# A helical minibinder for ribosomal protein bL9c

The target was bL9c, a protein of the large subunit of the chloroplast ribosome, from red algae of the order Ceramiales. Its site consisted mainly of strands and adjoining loops, where hydrophobic side chains lay beside lysines and asparagines.

Target sequence: MVKKKIEVILKKDCANIGNKNKLIKVNRGYAFNYLIPNEIAEIATKNKIKHLNMFQIIQENKLQDNQIKAEQLENNLKKIKKITVFKKVGDENYIFGNINEKDIIERILKFTGIKLNKKQIKIPSIKQIGSFQIEINLFDNKFCQLKLNIIPINI

Starting binder, 68 residues: PSEAEETAAVDRRSYALYSKFSNDELDRIFASLVEEYGRLAKTKRQQRRYNRMMMTVDQVQTEIAAAQ

Computed backbone of the complex, before any changes:
Amino acid sequence: MVKKKIEVILKKDCANIGNKNKLIKVNRGYAFNYLIPNEIAEIATKNKIKHLNMFQIIQENKLQDNQIKAEQLENNLKKIKKITVFKKVGDENYIFGNINEKDIIERILKFTGIKLNKKQIKIPSIKQIGSFQIEINLFDNKFCQLKLNIIPINI
Amino acid sequence: PSEAEETAAVDRRSYALYSKFSNDELDRIFASLVEEYGRLAKTKRQQRRYNRMMMTVDQVQTEIAAAQ
Repeated sequence: MVKKKIEVILKKDCANIGNKNKLIKVNRGYAFNYLIPNEIAEIATKNKIKHLNMFQIIQENKLQDNQIKAEQLENNLKKIKKITVFKKVGDENYIFGNINEKDIIERILKFTGIKLNKKQIKIPSIKQIGSFQIEINLFDNKFCQLKLNIIPINI
Repeated sequence: PSEAEETAAVDRRSYALYSKFSNDELDRIFASLVEEYGRLAKTKRQQRRYNRMMMTVDQVQTEIAAAQ
């Protein structure tokens, strides 16, 4: 007698089985004695499959929106290539205070119309005037290099 | 001429000069200006002169980028 398989939806990522929300077919005993009791999967009812499909469409739309935003930001950053910040300078080219992400966010917003989060910006330790490289997270683990010029403010 | 008029004339000449250089050349000029500022600018007048040159180079580079 061939054992019947049933469809279940994974509730969490499982090695060798699949990712969360994946619809899989498994042996009935495996599902009822292990997967479901341990909350690893749930029975794939008609309504749950319908909700899963709707959720996937929403997530695909969000992903496409993020890809468009990342492409727009990348194109704009490639065009400007550089941003400039003015700081008060003391002896031996040393600046007063630190370069903060807020200054950079404001400059990028003004040029691109896109407001970045502080977490998207990685600034090296900058103590003097000059030219430096900063790193911008473009969403989805893509990064862009941008030049940062630090110039003495009006003397 | 007034100090403001002299400053404007110097800025126009500097802009004309730096506009002839490539972006790579301007990067090297900017780095040189930064080094000279720290080592050579002893008076406020010298400091203002170097500061204006740095600002002019930066402005030219920004306009090169905008023209792409």

The binder faced the site with its second and third helices. Each candidate was compared with the parent, the best design up to that point. All structures and outcomes came from structure prediction, and none was measured in an experiment.

## Helices 2 and 3 against the target's strands

Candidate 1 carried N51T/M54L in helix 3, where N51 had rested against target I155 and M54 against target I129 and P152. It was predicted to bind better and became the parent. T51 formed a hydrogen bond to the backbone of target P152, L54 lay against I151 and P152, and binder M55 also reached I151. The new bond and the added hydrophobic cover of I151 may both have helped, but neither mutation was tested alone.

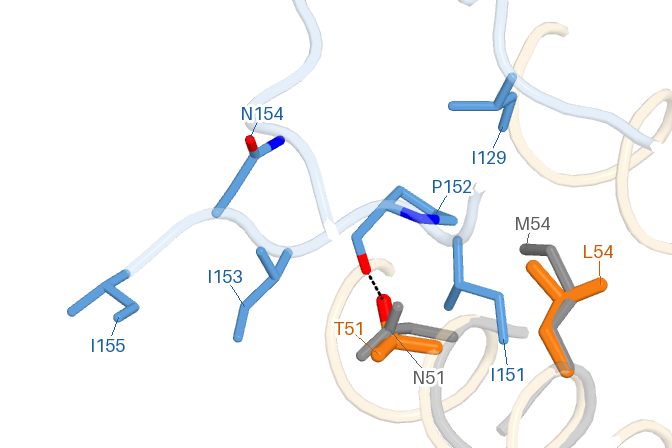
N51T/M54L near target I129, I151, P152 and I155, with old side chains in gray, new ones in orange and target residues in blue. In every panel, a dashed line is a polar contact in that particular model; a bond that most other predictions lack is treated as absent in the text.

Candidate 2 combined Y37V/D58L. Binder Y37 had covered target I129 and P152 and hydrogen-bonded to N154. Binder D58 had made a salt bridge and a backbone hydrogen bond with target K82, hydrogen-bonded to T84 and N149, and touched I151. The candidate scored far below the parent, and the model could not place it reliably. Losing the ring's reach, the aspartate's polar network, or both could account for this.

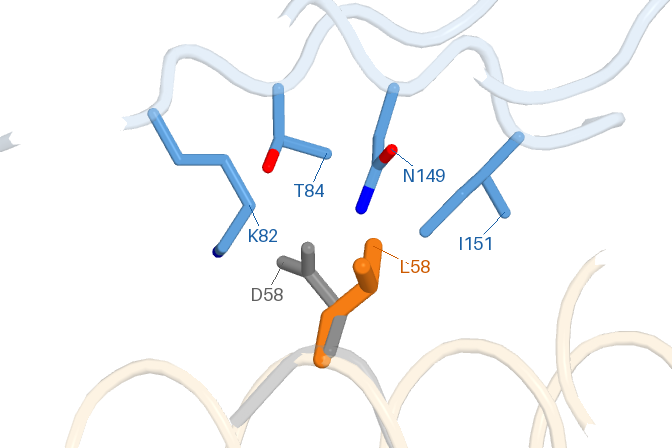
D58L overlaid on the parent's pose, with target K82, T84, N149 and I151.

In candidate 3, V34S/L54M replaced a valine that touched target I129 and G130 and a leucine that touched I151 and P152. The pair was expected to reduce affinity. S34 kept the backbone hydrogen bond to target N93 and the I129 contact but lost G130, while M54 met I129, I151 and P152. The smaller, polar serine plausibly packed less well, although the return to methionine may also have contributed.

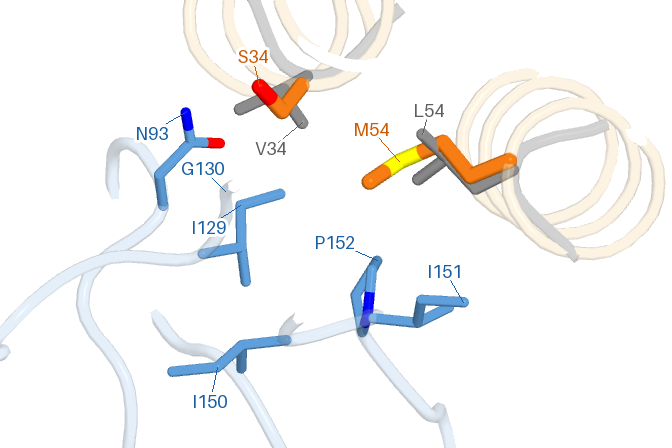
V34S/L54M beside target N93, I129, G130, I151 and P152.

Candidate 4 introduced F30N/G38D in helix 2. F30 had lain across target G130, S131, N149 and I151, and G38 had made a backbone hydrogen bond to N93. Predicted binding was much worse, with no dependable complex. A target glycine leaves a flat surface that suits an aromatic ring, which asparagine probably could not cover; aspartate may also have crowded N93.

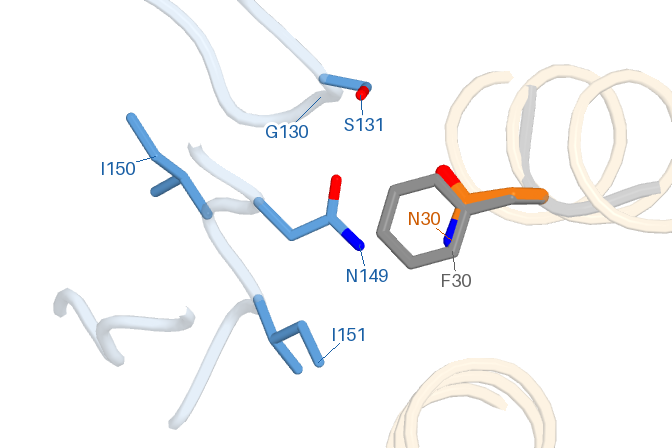
F30N superimposed on the parent's pose, near target G130, S131, N149 and I151.

Candidate 5, M55R/Q61H, altered a methionine that contacted target F86 and I151 and a glutamine that only grazed K82, K147 and N149. By the model, it was less likely to bind. R55 retained F86 but lost I151, and H61 leaned on K82. Binder Q47 and T51 gained packing with target I155 and P152, respectively, which apparently did not offset the costs, perhaps including a charge on a hydrophobic patch.

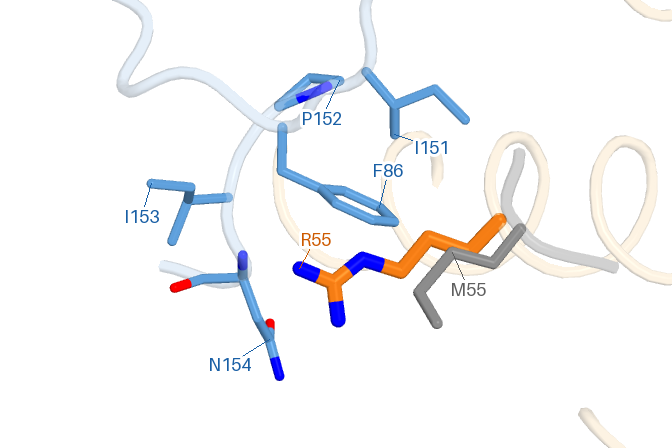
M55R with target F86, I151 and P152.

## The N93 loop, the target's C-terminal end and the neighboring strands

Candidate 6 placed glutamates at two positions, Y37E/Q47E. The tyrosine had engaged target I129, P152 and N154, whereas Q47 had merely brushed N154. The change was predicted to be severely damaging and left the binder's position uncertain. Y37E seemed the likelier cause, since it put a carboxylate where a ring had covered nonpolar residues.

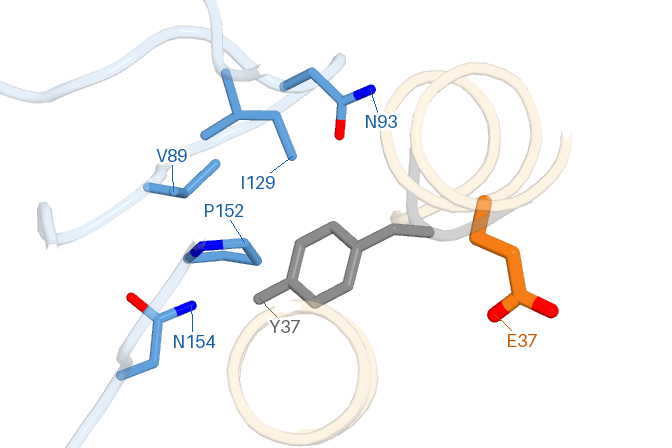
Y37E laid onto the parent's pose, among target V89, N93, I129, P152 and N154.

V34N/T51G, in candidate 7, exchanged the valine over target I129 and G130 and the threonine bonded to the P152 backbone. Affinity was expected to fall sharply, and no reliable arrangement emerged. Glycine lacks the hydroxyl and tends to destabilize helices, while asparagine may have been too polar for the surface at I129.

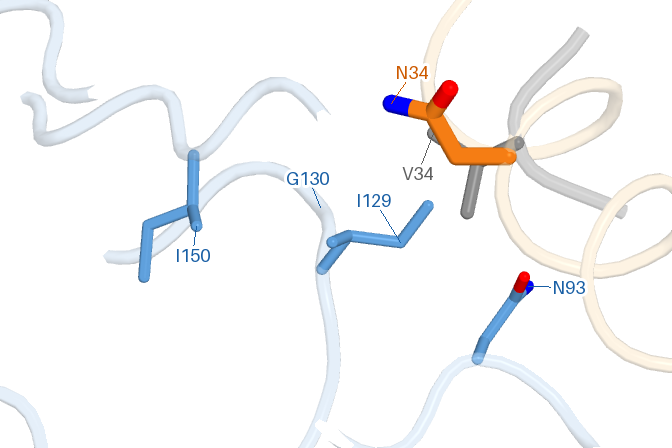
V34N on the parent's pose, beside target N93, I129 and G130.

Candidate 8 carried M55E/D58R, changing the methionine on target F86 and I151 and the aspartate paired with K82. It was far less likely to bind, by the model, and its contacts could not be assigned. Arginine would be expected to repel K82, and glutamate to suit the hydrophobic patch poorly.

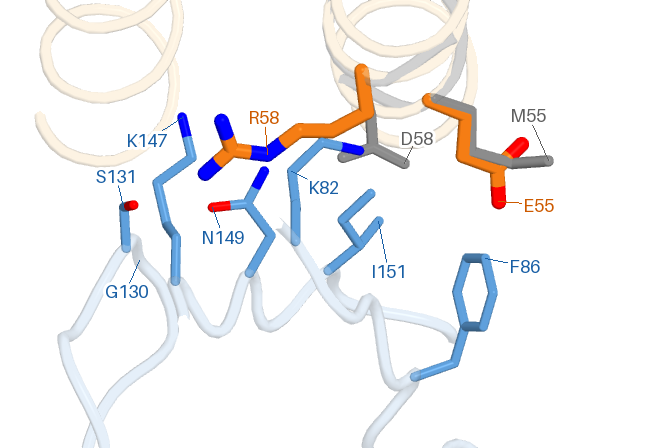
M55E/D58R overlaid on the parent's pose, with target K82, F86, K147, N149 and I151.

Candidate 9, Y37R/G38N, replaced the tyrosine at target I129, P152 and N154 and the adjacent glycine bonded to N93. It scored far below the parent. Both new residues hydrogen-bonded to N93, and R37 still touched I129 and P152, but the N154 bond was gone. Binder V34 also lost its bond to target N93, L54 its contact with P152, and D58 its bond to N149. The new local contacts thus appeared to come at the expense of the wider fit.

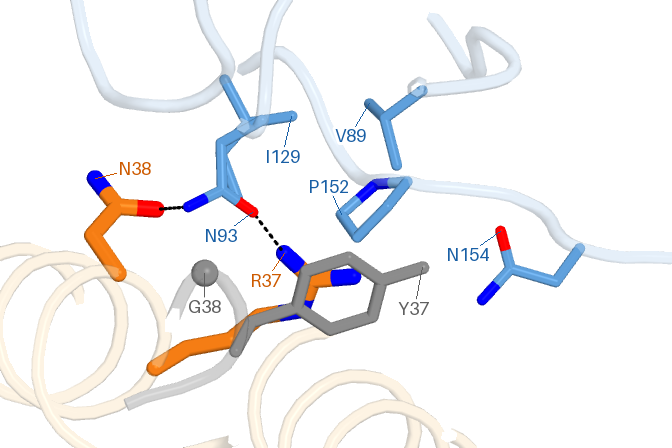
Y37R/G38N near target V89, N93, I129, P152 and N154.

## The strand surface around K82, N149 and G130

Candidate 10 paired T51V/D58T, at the threonine bonded to target P152 and the aspartate bonded to K82, T84 and N149. It was predicted to bind much worse, without a well-defined complex. Valine kept threonine's shape but not its hydroxyl, and T58 had no charge, so polar contacts were probably lost at both positions.

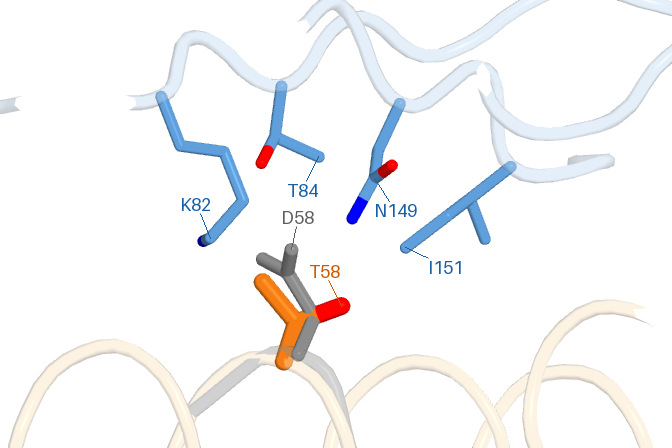
D58T on the parent's pose, facing target K82, T84, N149 and I151.

In candidate 11, Q47V/D58N changed a glutamine in marginal contact with target N154 and the salt-bridge partner of K82. A large reduction in affinity was expected, and the binder had no trustworthy placement. Because asparagine nearly matches aspartate in shape, the result suggested a need for the charge, although valine might also have weakened helix 3.

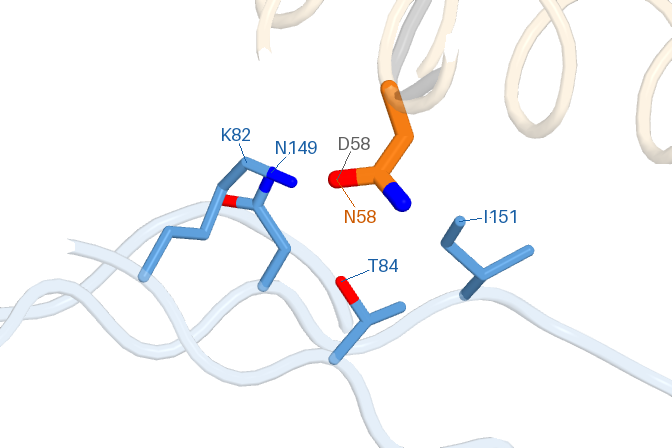
D58N superimposed on the parent's pose, with target K82, T84 and N149.

Candidate 12 bore F30Y/D58Q, at two residues that had shared target N149 and I151, with F30 also on G130 and S131 and D58 on K82 and T84. The combination was predicted to be highly damaging and gave no interpretable contacts. The added hydroxyl may have lacked room, or the longer, neutral glutamine may have disrupted the polar network.

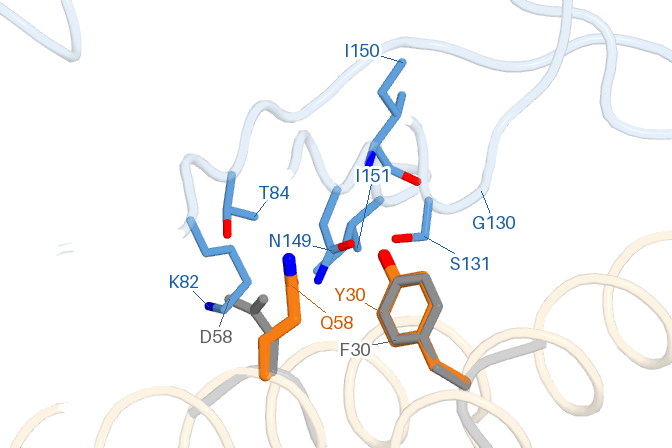
F30Y/D58Q laid onto the parent's pose, near target K82, T84, G130, N149 and I151.

Candidate 13 contained F30S/E35L. F30 had covered the surface around target G130, while E35 had no persistent target contact. The candidate scored far below the parent, and its docking was uncertain. Loss of the aromatic ring was the simplest explanation, in line with candidate 4.

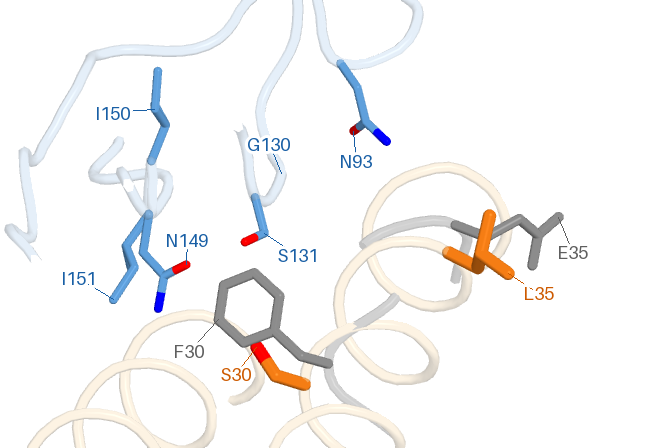
F30S/E35L with target N93, G130, S131, N149 and I151.

Q47D/D58E made up candidate 14, altering the glutamine near target N154 and the aspartate held among K82, T84 and N149. Binding was predicted to be much poorer, with no settled geometry. Since glutamate preserved the charge, side-chain length may also have mattered at position 58, though an effect of Q47D could not be excluded.

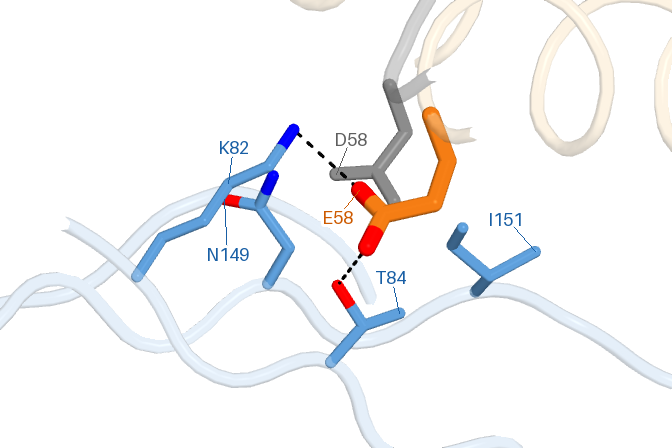
D58E beside target K82, T84, N149 and I151.

## The surroundings and rim of the interface

Candidate 15 introduced T7N/T56S, in helices 1 and 3, where neither threonine had consistently touched the target. The pair was expected to enhance affinity, and this candidate became the parent. Neither N7 nor S56 made a lasting target contact, so their contacts did not explain the gain.

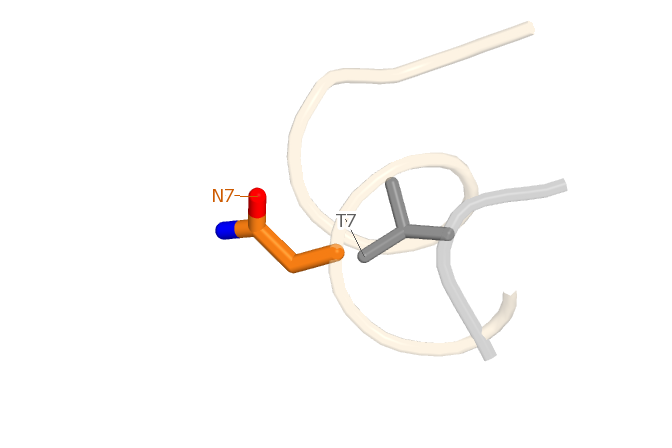
T7N, with no target residue near enough to be drawn.

Candidate 16 added Y37K/Q61N to this parent, in which Y37 lay against target V89, I129 and P152 and bonded to N154, while Q61 skimmed K82, K147 and N149. The model judged it far less likely to bind and could not position it with confidence. As with the other replacements at position 37, removal of the tyrosine was a plausible cause.

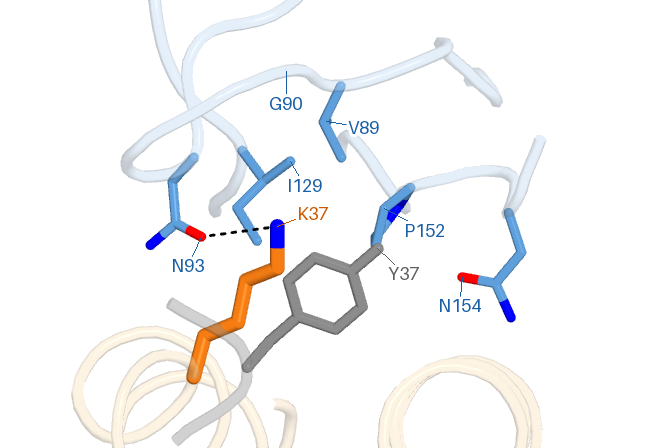
Y37K among target V89, N93, I129, P152 and N154.

## The interface as a whole

The best design was candidate 15, which carried T7N/N51T/M54L/T56S and was predicted to bind far better than the starting binder.

Final sequence: PSEAEENAAVDRRSYALYSKFSNDELDRIFASLVEEYGRLAKTKRQQRRYTRMLMSVDQVQTEIAAAQ

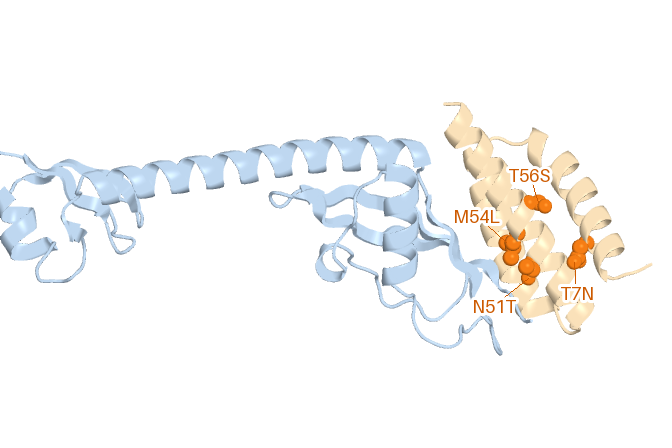
The final complex, with the target in pale blue, the binder in pale orange and side chains that differed from the start as orange spheres.

Because mutations came in pairs, preferences at single positions remained inferences. On binder helix 2, the predictions favored phenylalanine at 30 over target G130, a small hydrophobic residue at 34 beside I129, tyrosine at 37 spanning I129, P152 and N154, and glycine at 38 next to N93. On helix 3, they favored threonine at 51 for the target P152 backbone, leucine at 54 and methionine at 55 around I151, and aspartate at 58 for K82, T84 and N149. Binder D27, T62 and Q68 made polar contacts with target K147, K82 and K81, respectively, but were never varied.

The predictions disfavored designs that removed either aromatic ring, put polar or charged side chains at 34 or 55, or enlarged G38. Every candidate that replaced D58 scored far below its parent, even when the replacement kept the aspartate's shape or its charge.